Target, a bacterial glutaredoxin: MKEVLVYTTNYCPYCVKAKELLKMKNINFKEIDLTGDDHARIELVTKAKGRKTVPQIFIGDYHVGGCDDLHTLNDQGKLEDLLK

Starting design, an 88-residue minibinder: SVRELREVLEELLRVLREEMGIPESELAEIAGMSEEDFKEFVLGEDEESIENAFRFILQEINFWVELSDEAKEELERLRERFERIVNQ

Backbone model:
């Protein structure tokens, strides 16, 4: 099983939605809280191919994107394939 | 009170729109939200919803928007006012 990483900040409503989807699917994930860590937020932009917002989700080396991208993968039935 | 917290959130939104030139559509983009979801987010009526909206908006503005010293001071005064009400 590939590791799932979710980059978040406090108070972020889409971060809550992304985590709730993963929980409903029984997918373990690690949350990386960037609140107050401006340097780490800027580093995330590079990892996220220029995307500035939270959440950002990775499955292994694959950059899923944000909350909408995660829901799209789930709706397409592709999320479980990425975990293998 | 919830009414007092709502007033400070509305003042933040007015300051951003009117004094800093950041309308709701741009705020939604900075927050990474659709305009529809952003409207629902800022219109939450309970204390927790208002607190989350205020804190997230201010957090994202401070991180992404280059602010003059004067704007930073004004936003800090709003933050202090908000937190005093929360801690009453």
């Amino acid at each position: 099983m590939k590791e799932v990483l979710v980059y978040t900040t406090n108070y972020c409503p889409y971060c809550v939605k992304a985590k709730e989807l993963l929980k409903m699917k029984n997918i373990n994930f690690k949350e990386i809280d960037l609140t107050g860590d401006d340097h780490a937020r800027i580093e995330l932009v590079t990892k996220a191919k220029g995307r500035k917002t939270v959440p950002q989700i990775f499955i292994g080396d694959y950059h899923v994107g944000g909350c909408d991208d995660l829901h799209t993968l789930n709706d397409q039935g592709k999320l479980e394939d990425l975990l293998k | 009170s919830v009414r007092e917290l709502r007033e400070v959130l509305e003042e933040l939104l007015r300051v951003l729109r009117e004094e800093m030139g950041i309308p709701e559509s741009e705020l939604a983009e900075i927050a990474g939200m659709s305009e529809e979801d952003f409207k629902e987010f800022v219109l939450g009526e309970d204390e927790e919803s208002i607190e989350n909206a205020f804190r997230f908006i201010l957090q994202e503005i401070n991180f992404w928007v280059e602010l003059s010293d004067e704007a930073k001071e004004e936003l800090e005064r709003l933050r202090e006012r908000f937190e005093r009400i929360v801690n009453q």

The site includes the target's Thr9–Cys12 loop, the helix beginning with Pro13 and Tyr14, a helical patch around Arg41, and the loop carrying Lys52. Binder helix 4 spans most of it, while helix 3 and the preceding loop meet the target's Pro13 and Tyr14. All structures and binding outcomes here come from computation, and none has been measured.

Variant 1 puts threonine in place of the binder's loop residue Ser34 and tyrosine in place of Glu60 on helix 4. Predicted binding is far weaker, with no reliable placement on the target. Ser34 only grazes target Tyr14, but Glu60 forms a salt bridge with target Arg41, so exchanging that charge for a bulky ring is the likelier cause.

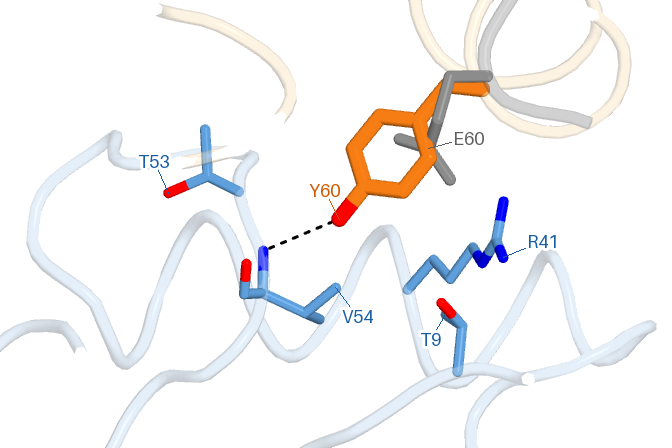
Tyrosine (orange) in place of Glu60 (gray), with target Thr9, Arg41, Thr53 and Val54 in blue. These views use one predicted model apiece and draw its polar contacts as dashes; the text counts only contacts that most of the models share.

Variant 2 has tryptophan in place of Phe41 on helix 3 and glutamine in place of Glu60. The pair is predicted to be about neutral, and the starting design remains the incumbent. Tryptophan keeps the contact with target Pro13, and binder Phe56 gains one with target Val54. Glutamine hydrogen-bonds to target Arg41, suggesting that a neutral polar group can stand in for the salt bridge.

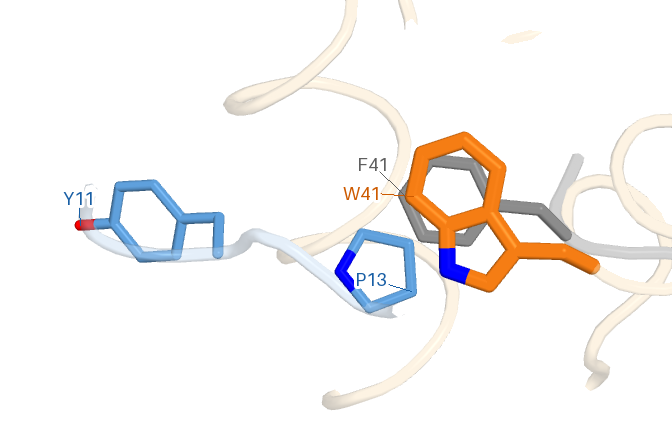
Tryptophan in place of Phe41, beside target Tyr11 and Pro13.

With tyrosine in place of loop residue Gly32 and isoleucine in place of Arg55 on helix 4, variant 3 suffers a large predicted loss. Its docking is uncertain. In the incumbent, Gly32 brushes target Tyr14 and Thr53, and Arg55 lies against target Tyr11. The loop may need glycine's flexibility, or branched isoleucine may cover the ring poorly.

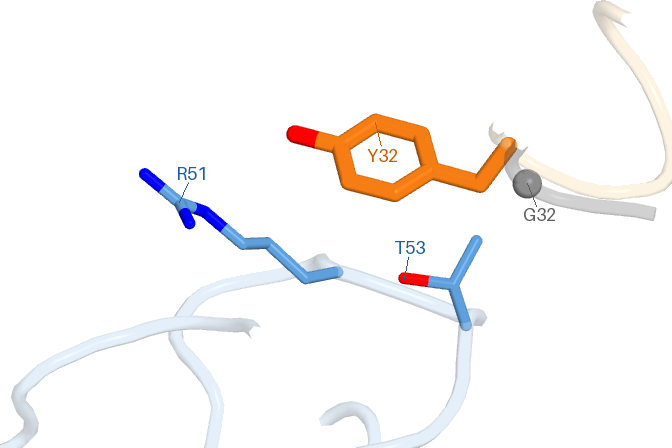
Tyrosine in place of Gly32, near target Arg51 and Thr53.

Variant 4 combines threonine in place of Ser34 with leucine in place of Phe56 on helix 4. The modelled interface deteriorates sharply, leaving no dependable arrangement. Phe56 covers target Tyr11, Cys12 and Pro13, which a smaller aliphatic group may do less well, though the threonine, shared with variant 1, could also be responsible.

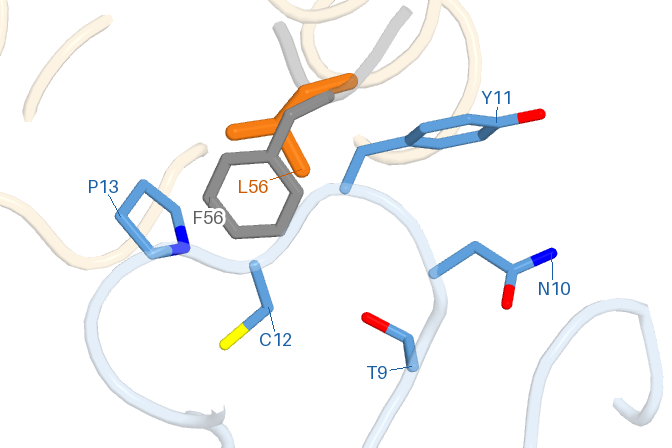
Leucine in place of Phe56, alongside target Thr9 through Pro13.

Variant 5 carries tyrosine in place of Ser34, leucine in place of Asp37 on helix 3, and lysine in place of Phe63 on helix 4. The set is predicted to be very harmful, and its contacts cannot be trusted. Leucine cannot reproduce Asp37's hydrogen bond to target Tyr14. Phe63 rests on target Asp38, Arg41 and Ile42, where lysine may be repelled by the arginine.

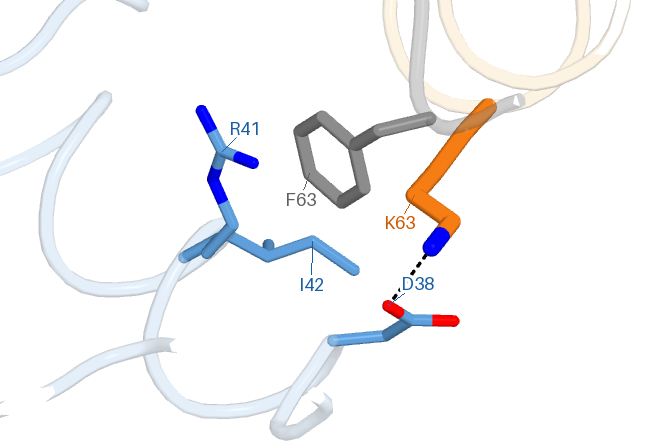
Lysine in place of Phe63, with target Asp38, Arg41 and Ile42.

Methionine in place of Phe56 and tyrosine in place of Trp64, both on helix 4, give variant 6 much weaker predicted binding. No convincing complex emerges. Losing the ring over the target's Tyr11–Pro13 stretch may matter, as may shrinking the one against target Lys52.

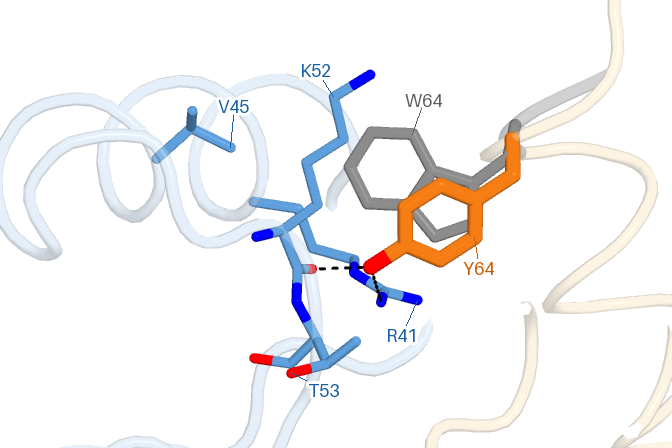
Tyrosine in place of Trp64, near target Arg41, Val45, Lys52 and Thr53.

Variant 7 puts leucine in place of Gly32 and alanine in place of both Asp37 and Arg55. The predicted loss is large, and the binder's position is unresolved. The alanines remove side chains that engage target Tyr14 and Tyr11, while leucine may crowd the binder's loop.

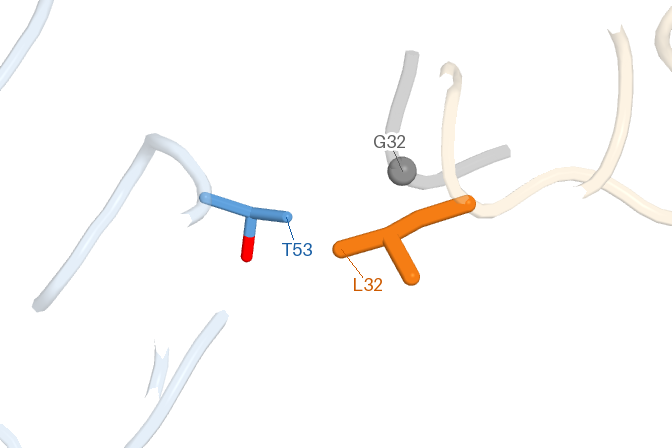
Leucine in place of Gly32, near target Thr53.

In variant 8, with histidine in place of Phe41 and aspartate in place of Glu60, the modelled interface deteriorates severely. No credible docking remains. Histidine is a more polar partner for target Pro13, and aspartate, despite keeping the charge, may be too short to reach target Arg41.

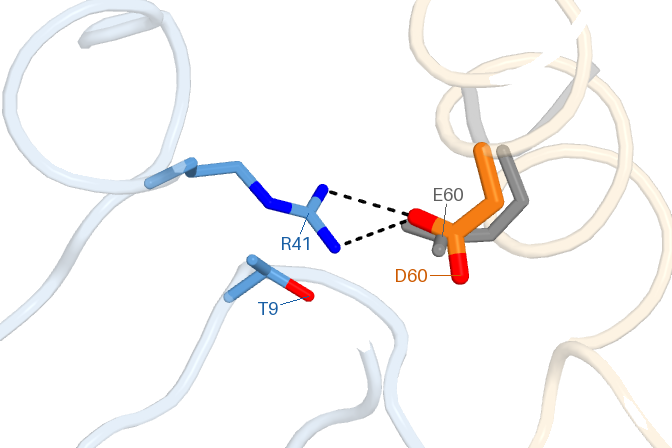
Aspartate in place of Glu60, with target Thr9 and Arg41.

Variant 9 has methionine in place of Glu29 on helix 2, plus alanine in place of Gln59 and leucine in place of Phe63 on helix 4. Predicted binding is stronger, and this becomes the incumbent. Met29 skims target Thr53, whereas glutamate has no lasting contact, and binder Asn52 now meets target Tyr11. Yet alanine gives up hydrogen bonds to target Thr9 and the Asn10 backbone, and leucine keeps target Asp38 and Arg41 but loses Ile42. These contacts do not readily explain the gain.

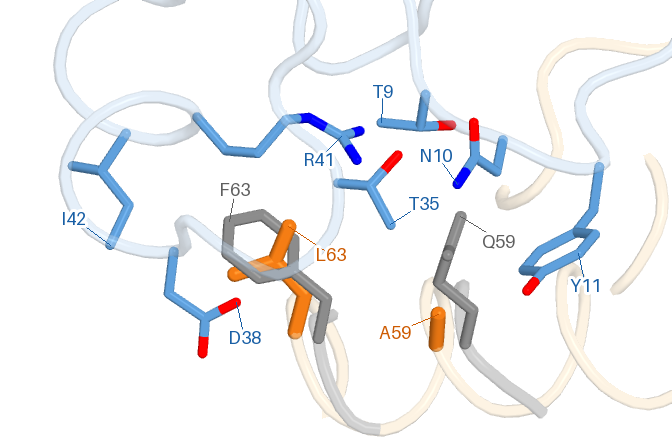
Leucine in place of Phe63 and alanine in place of Gln59, with target Thr9, Asn10, Asp38, Arg41 and Ile42.

Variant 10 takes valine in place of both Ser34 and Arg55, and glutamine in place of Leu63. A large predicted loss follows, with no settled binding geometry. The incumbent's Ser34 backbone hydrogen-bonds to target Tyr14, and branching might distort that loop. Valine also offers less reach toward target Tyr11, and glutamine less nonpolar surface against target Asp38 and Arg41.

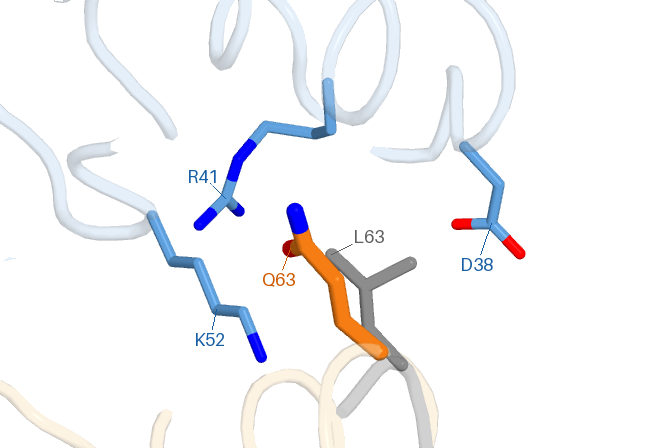
Glutamine in place of Leu63, overlaid on the incumbent near target Asp38, Arg41 and Lys52.

Variant 11 takes phenylalanine in place of Leu63 and glutamine in place of Trp64. The modelled interface improves, and both replacements carry forward. Position 63 shifts from target Asp38 and Arg41 to Arg41 and Ile42. Gln64 retains target Lys52 but drops tryptophan's contacts with Ile42 and Val45. The restored ring may make a second large aromatic unnecessary, though neither replacement is tested alone.

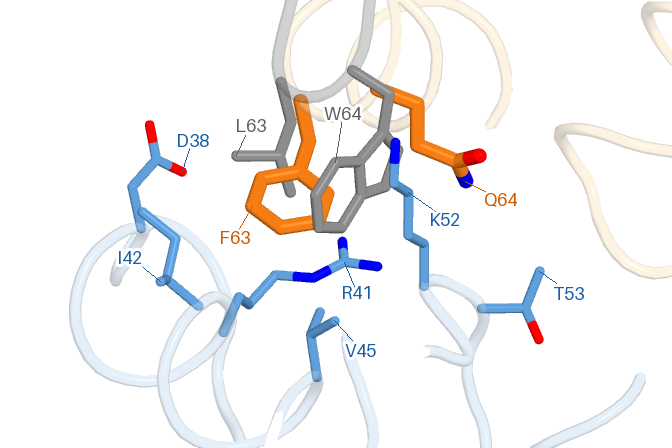
Phenylalanine in place of Leu63 and glutamine in place of Trp64, with target Arg41, Ile42, Val45 and Lys52.

Tyrosine in place of Phe41 and methionine in place of Arg55 are predicted to be harmful in variant 12. They keep their respective target partners, Pro13 and Tyr11, and binder Asn52 gains a hydrogen bond to the Tyr11 backbone. However, target Tyr14 loses its bond to the binder's Ser34 backbone and its packing with Asp37, which may outweigh that addition.

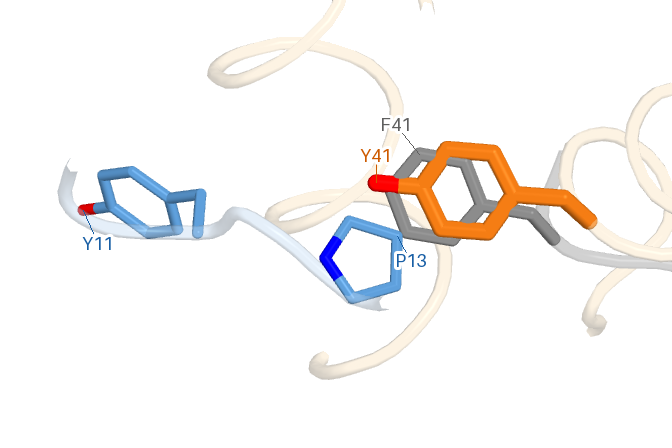
Tyrosine in place of Phe41, beside target Tyr11 and Pro13.

Variant 13, with glutamine in place of Asp37 and tryptophan in place of Phe41, has weaker predicted binding. Glutamine still hydrogen-bonds to and leans on target Tyr14, but lacks the salt bridge that Asp37 makes with target Lys17 in this incumbent. Tryptophan stays on target Pro13 and binder Phe56 reaches target Val54, while the Ser34 backbone bond disappears. Since variant 2 tolerates tryptophan, the lost charge is the stronger suspect.

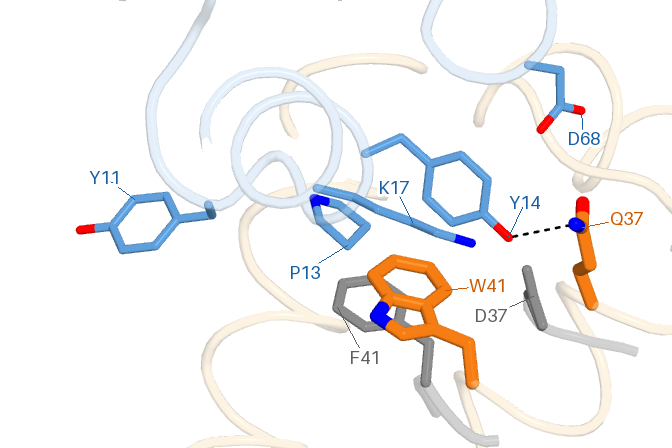
Glutamine in place of Asp37 and tryptophan in place of Phe41, with target Pro13, Tyr14 and Lys17.

Variant 14 brings alanine in place of Phe41, asparagine in place of Phe56, and arginine in place of Gln64. Predicted binding is far weaker, without a trustworthy complex. Both binder rings around target Pro13 are gone, probably stripping its hydrophobic cover, and arginine risks repulsion from target Lys52.

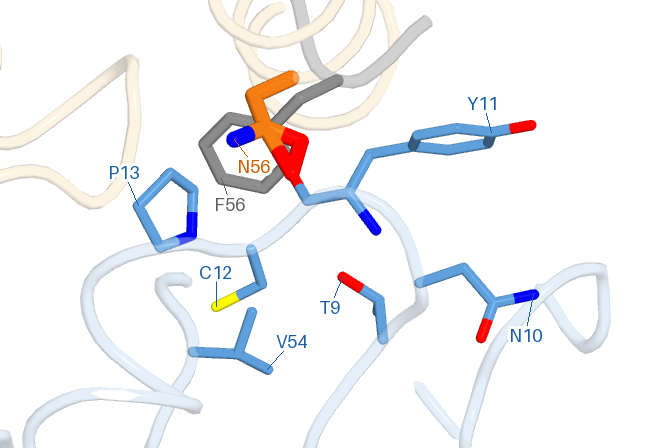
Asparagine in place of Phe56, near target Tyr11, Cys12, Pro13 and Val54.

Variant 15 sets arginine in place of Asn52 and methionine in place of Gln64, both on helix 4. The modelled interface deteriorates greatly. Arginine still touches target Tyr11, and methionine keeps target Lys52 while adding Thr53, so the contacts leave this loss unexplained.

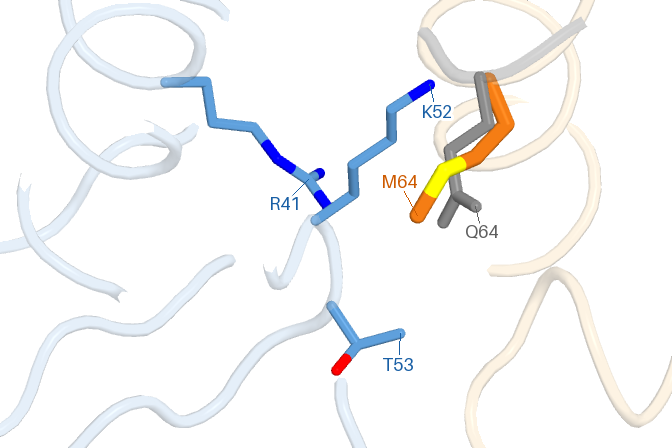
Methionine in place of Gln64, with target Arg41, Lys52 and Thr53.

Variant 16 has glycine in place of N-terminal Ser1, valine in place of Glu35 on helix 3, and leucine in place of Phe56. Together they are predicted to be very harmful, and the docking is again doubtful. Only Phe56 of the three steadily touches the target, which, alongside variant 4, points to the missing ring.

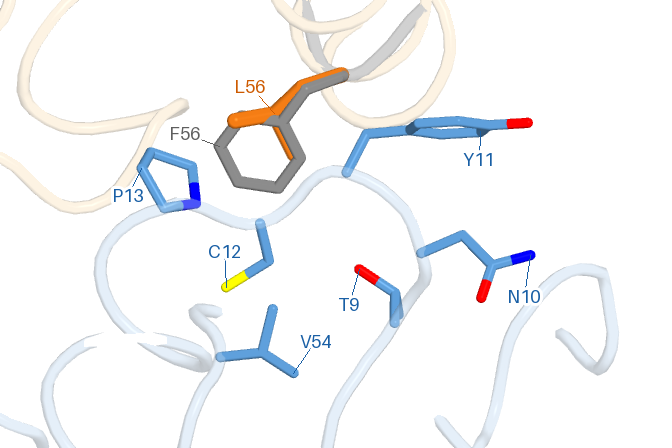
Leucine in place of Phe56, overlaid on the incumbent near target Tyr11, Cys12, Pro13 and Val54.

Variant 17 puts tyrosine in place of Ser34 and glutamine in place of Ala59. The result is a predicted gain, and both are kept. Tyr34 preserves the backbone hydrogen bond to target Tyr14 and adds packing against target Asp68. Gln59 rests against and hydrogen-bonds to target Thr9, whereas alanine has no consistent partner. Either could supply the gain, and the loss in variant 5 now seems more likely due to that variant's other replacements.

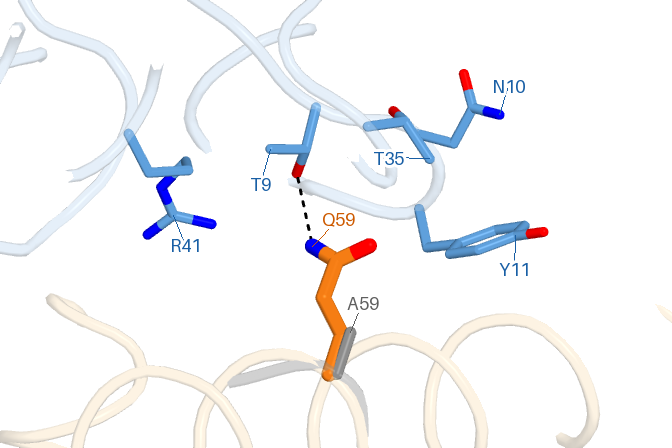
Glutamine in place of Ala59, with target Thr9, Asn10, Tyr11, Thr35 and Arg41.

Variant 17 is the best overall, with far stronger predicted binding than the start. Positions 59 and 63 have reverted, leaving Met29, Tyr34 and Gln64 as the net changes.

Final sequence: SVRELREVLEELLRVLREEMGIPESELAMIAGMYEEDFKEFVLGEDEESIENAFRFILQEINFQVELSDEAKEELERLRERFERIVNQ

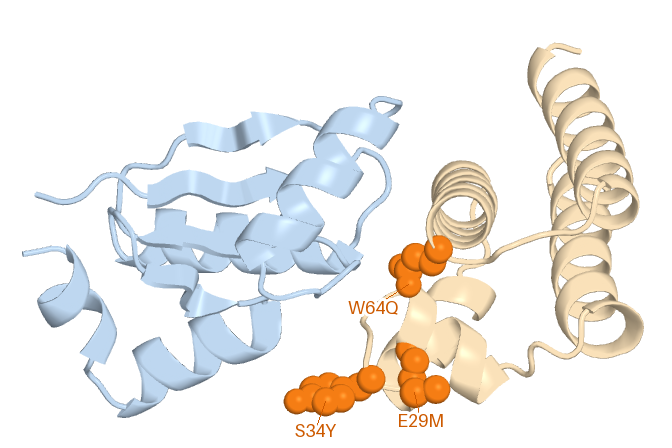
The final complex, with the target pale blue, the binder pale orange, and side chains that differ from the start as orange spheres.

The predictions favor a hydrophobic cover over the target's Tyr11–Tyr14 stretch, supplied by binder Met33, Phe41 and Phe56, with the long Arg55 side chain against Tyr11. Every variant lacking Phe56 shows a large predicted loss, although each carries other replacements. Position 41 appears to suit phenylalanine or, in one setting, tryptophan. At target Tyr14, the favored partners are binder Asp37 and the backbone of residue 34, where tyrosine also reaches target Asp68.

Around target Arg41, the models favor a polar side chain of glutamate's length at binder position 60 and phenylalanine or leucine at 63. Glutamine suits position 64 against target Lys52, and position 59 against target Thr9, though the latter contact appears dispensable. The combined replacements argue against bulk at binder position 32, threonine or valine at 34, loss of the acid at 37, small or polar groups at 41, shorter side chains at 55, and lysine or glutamine at 63.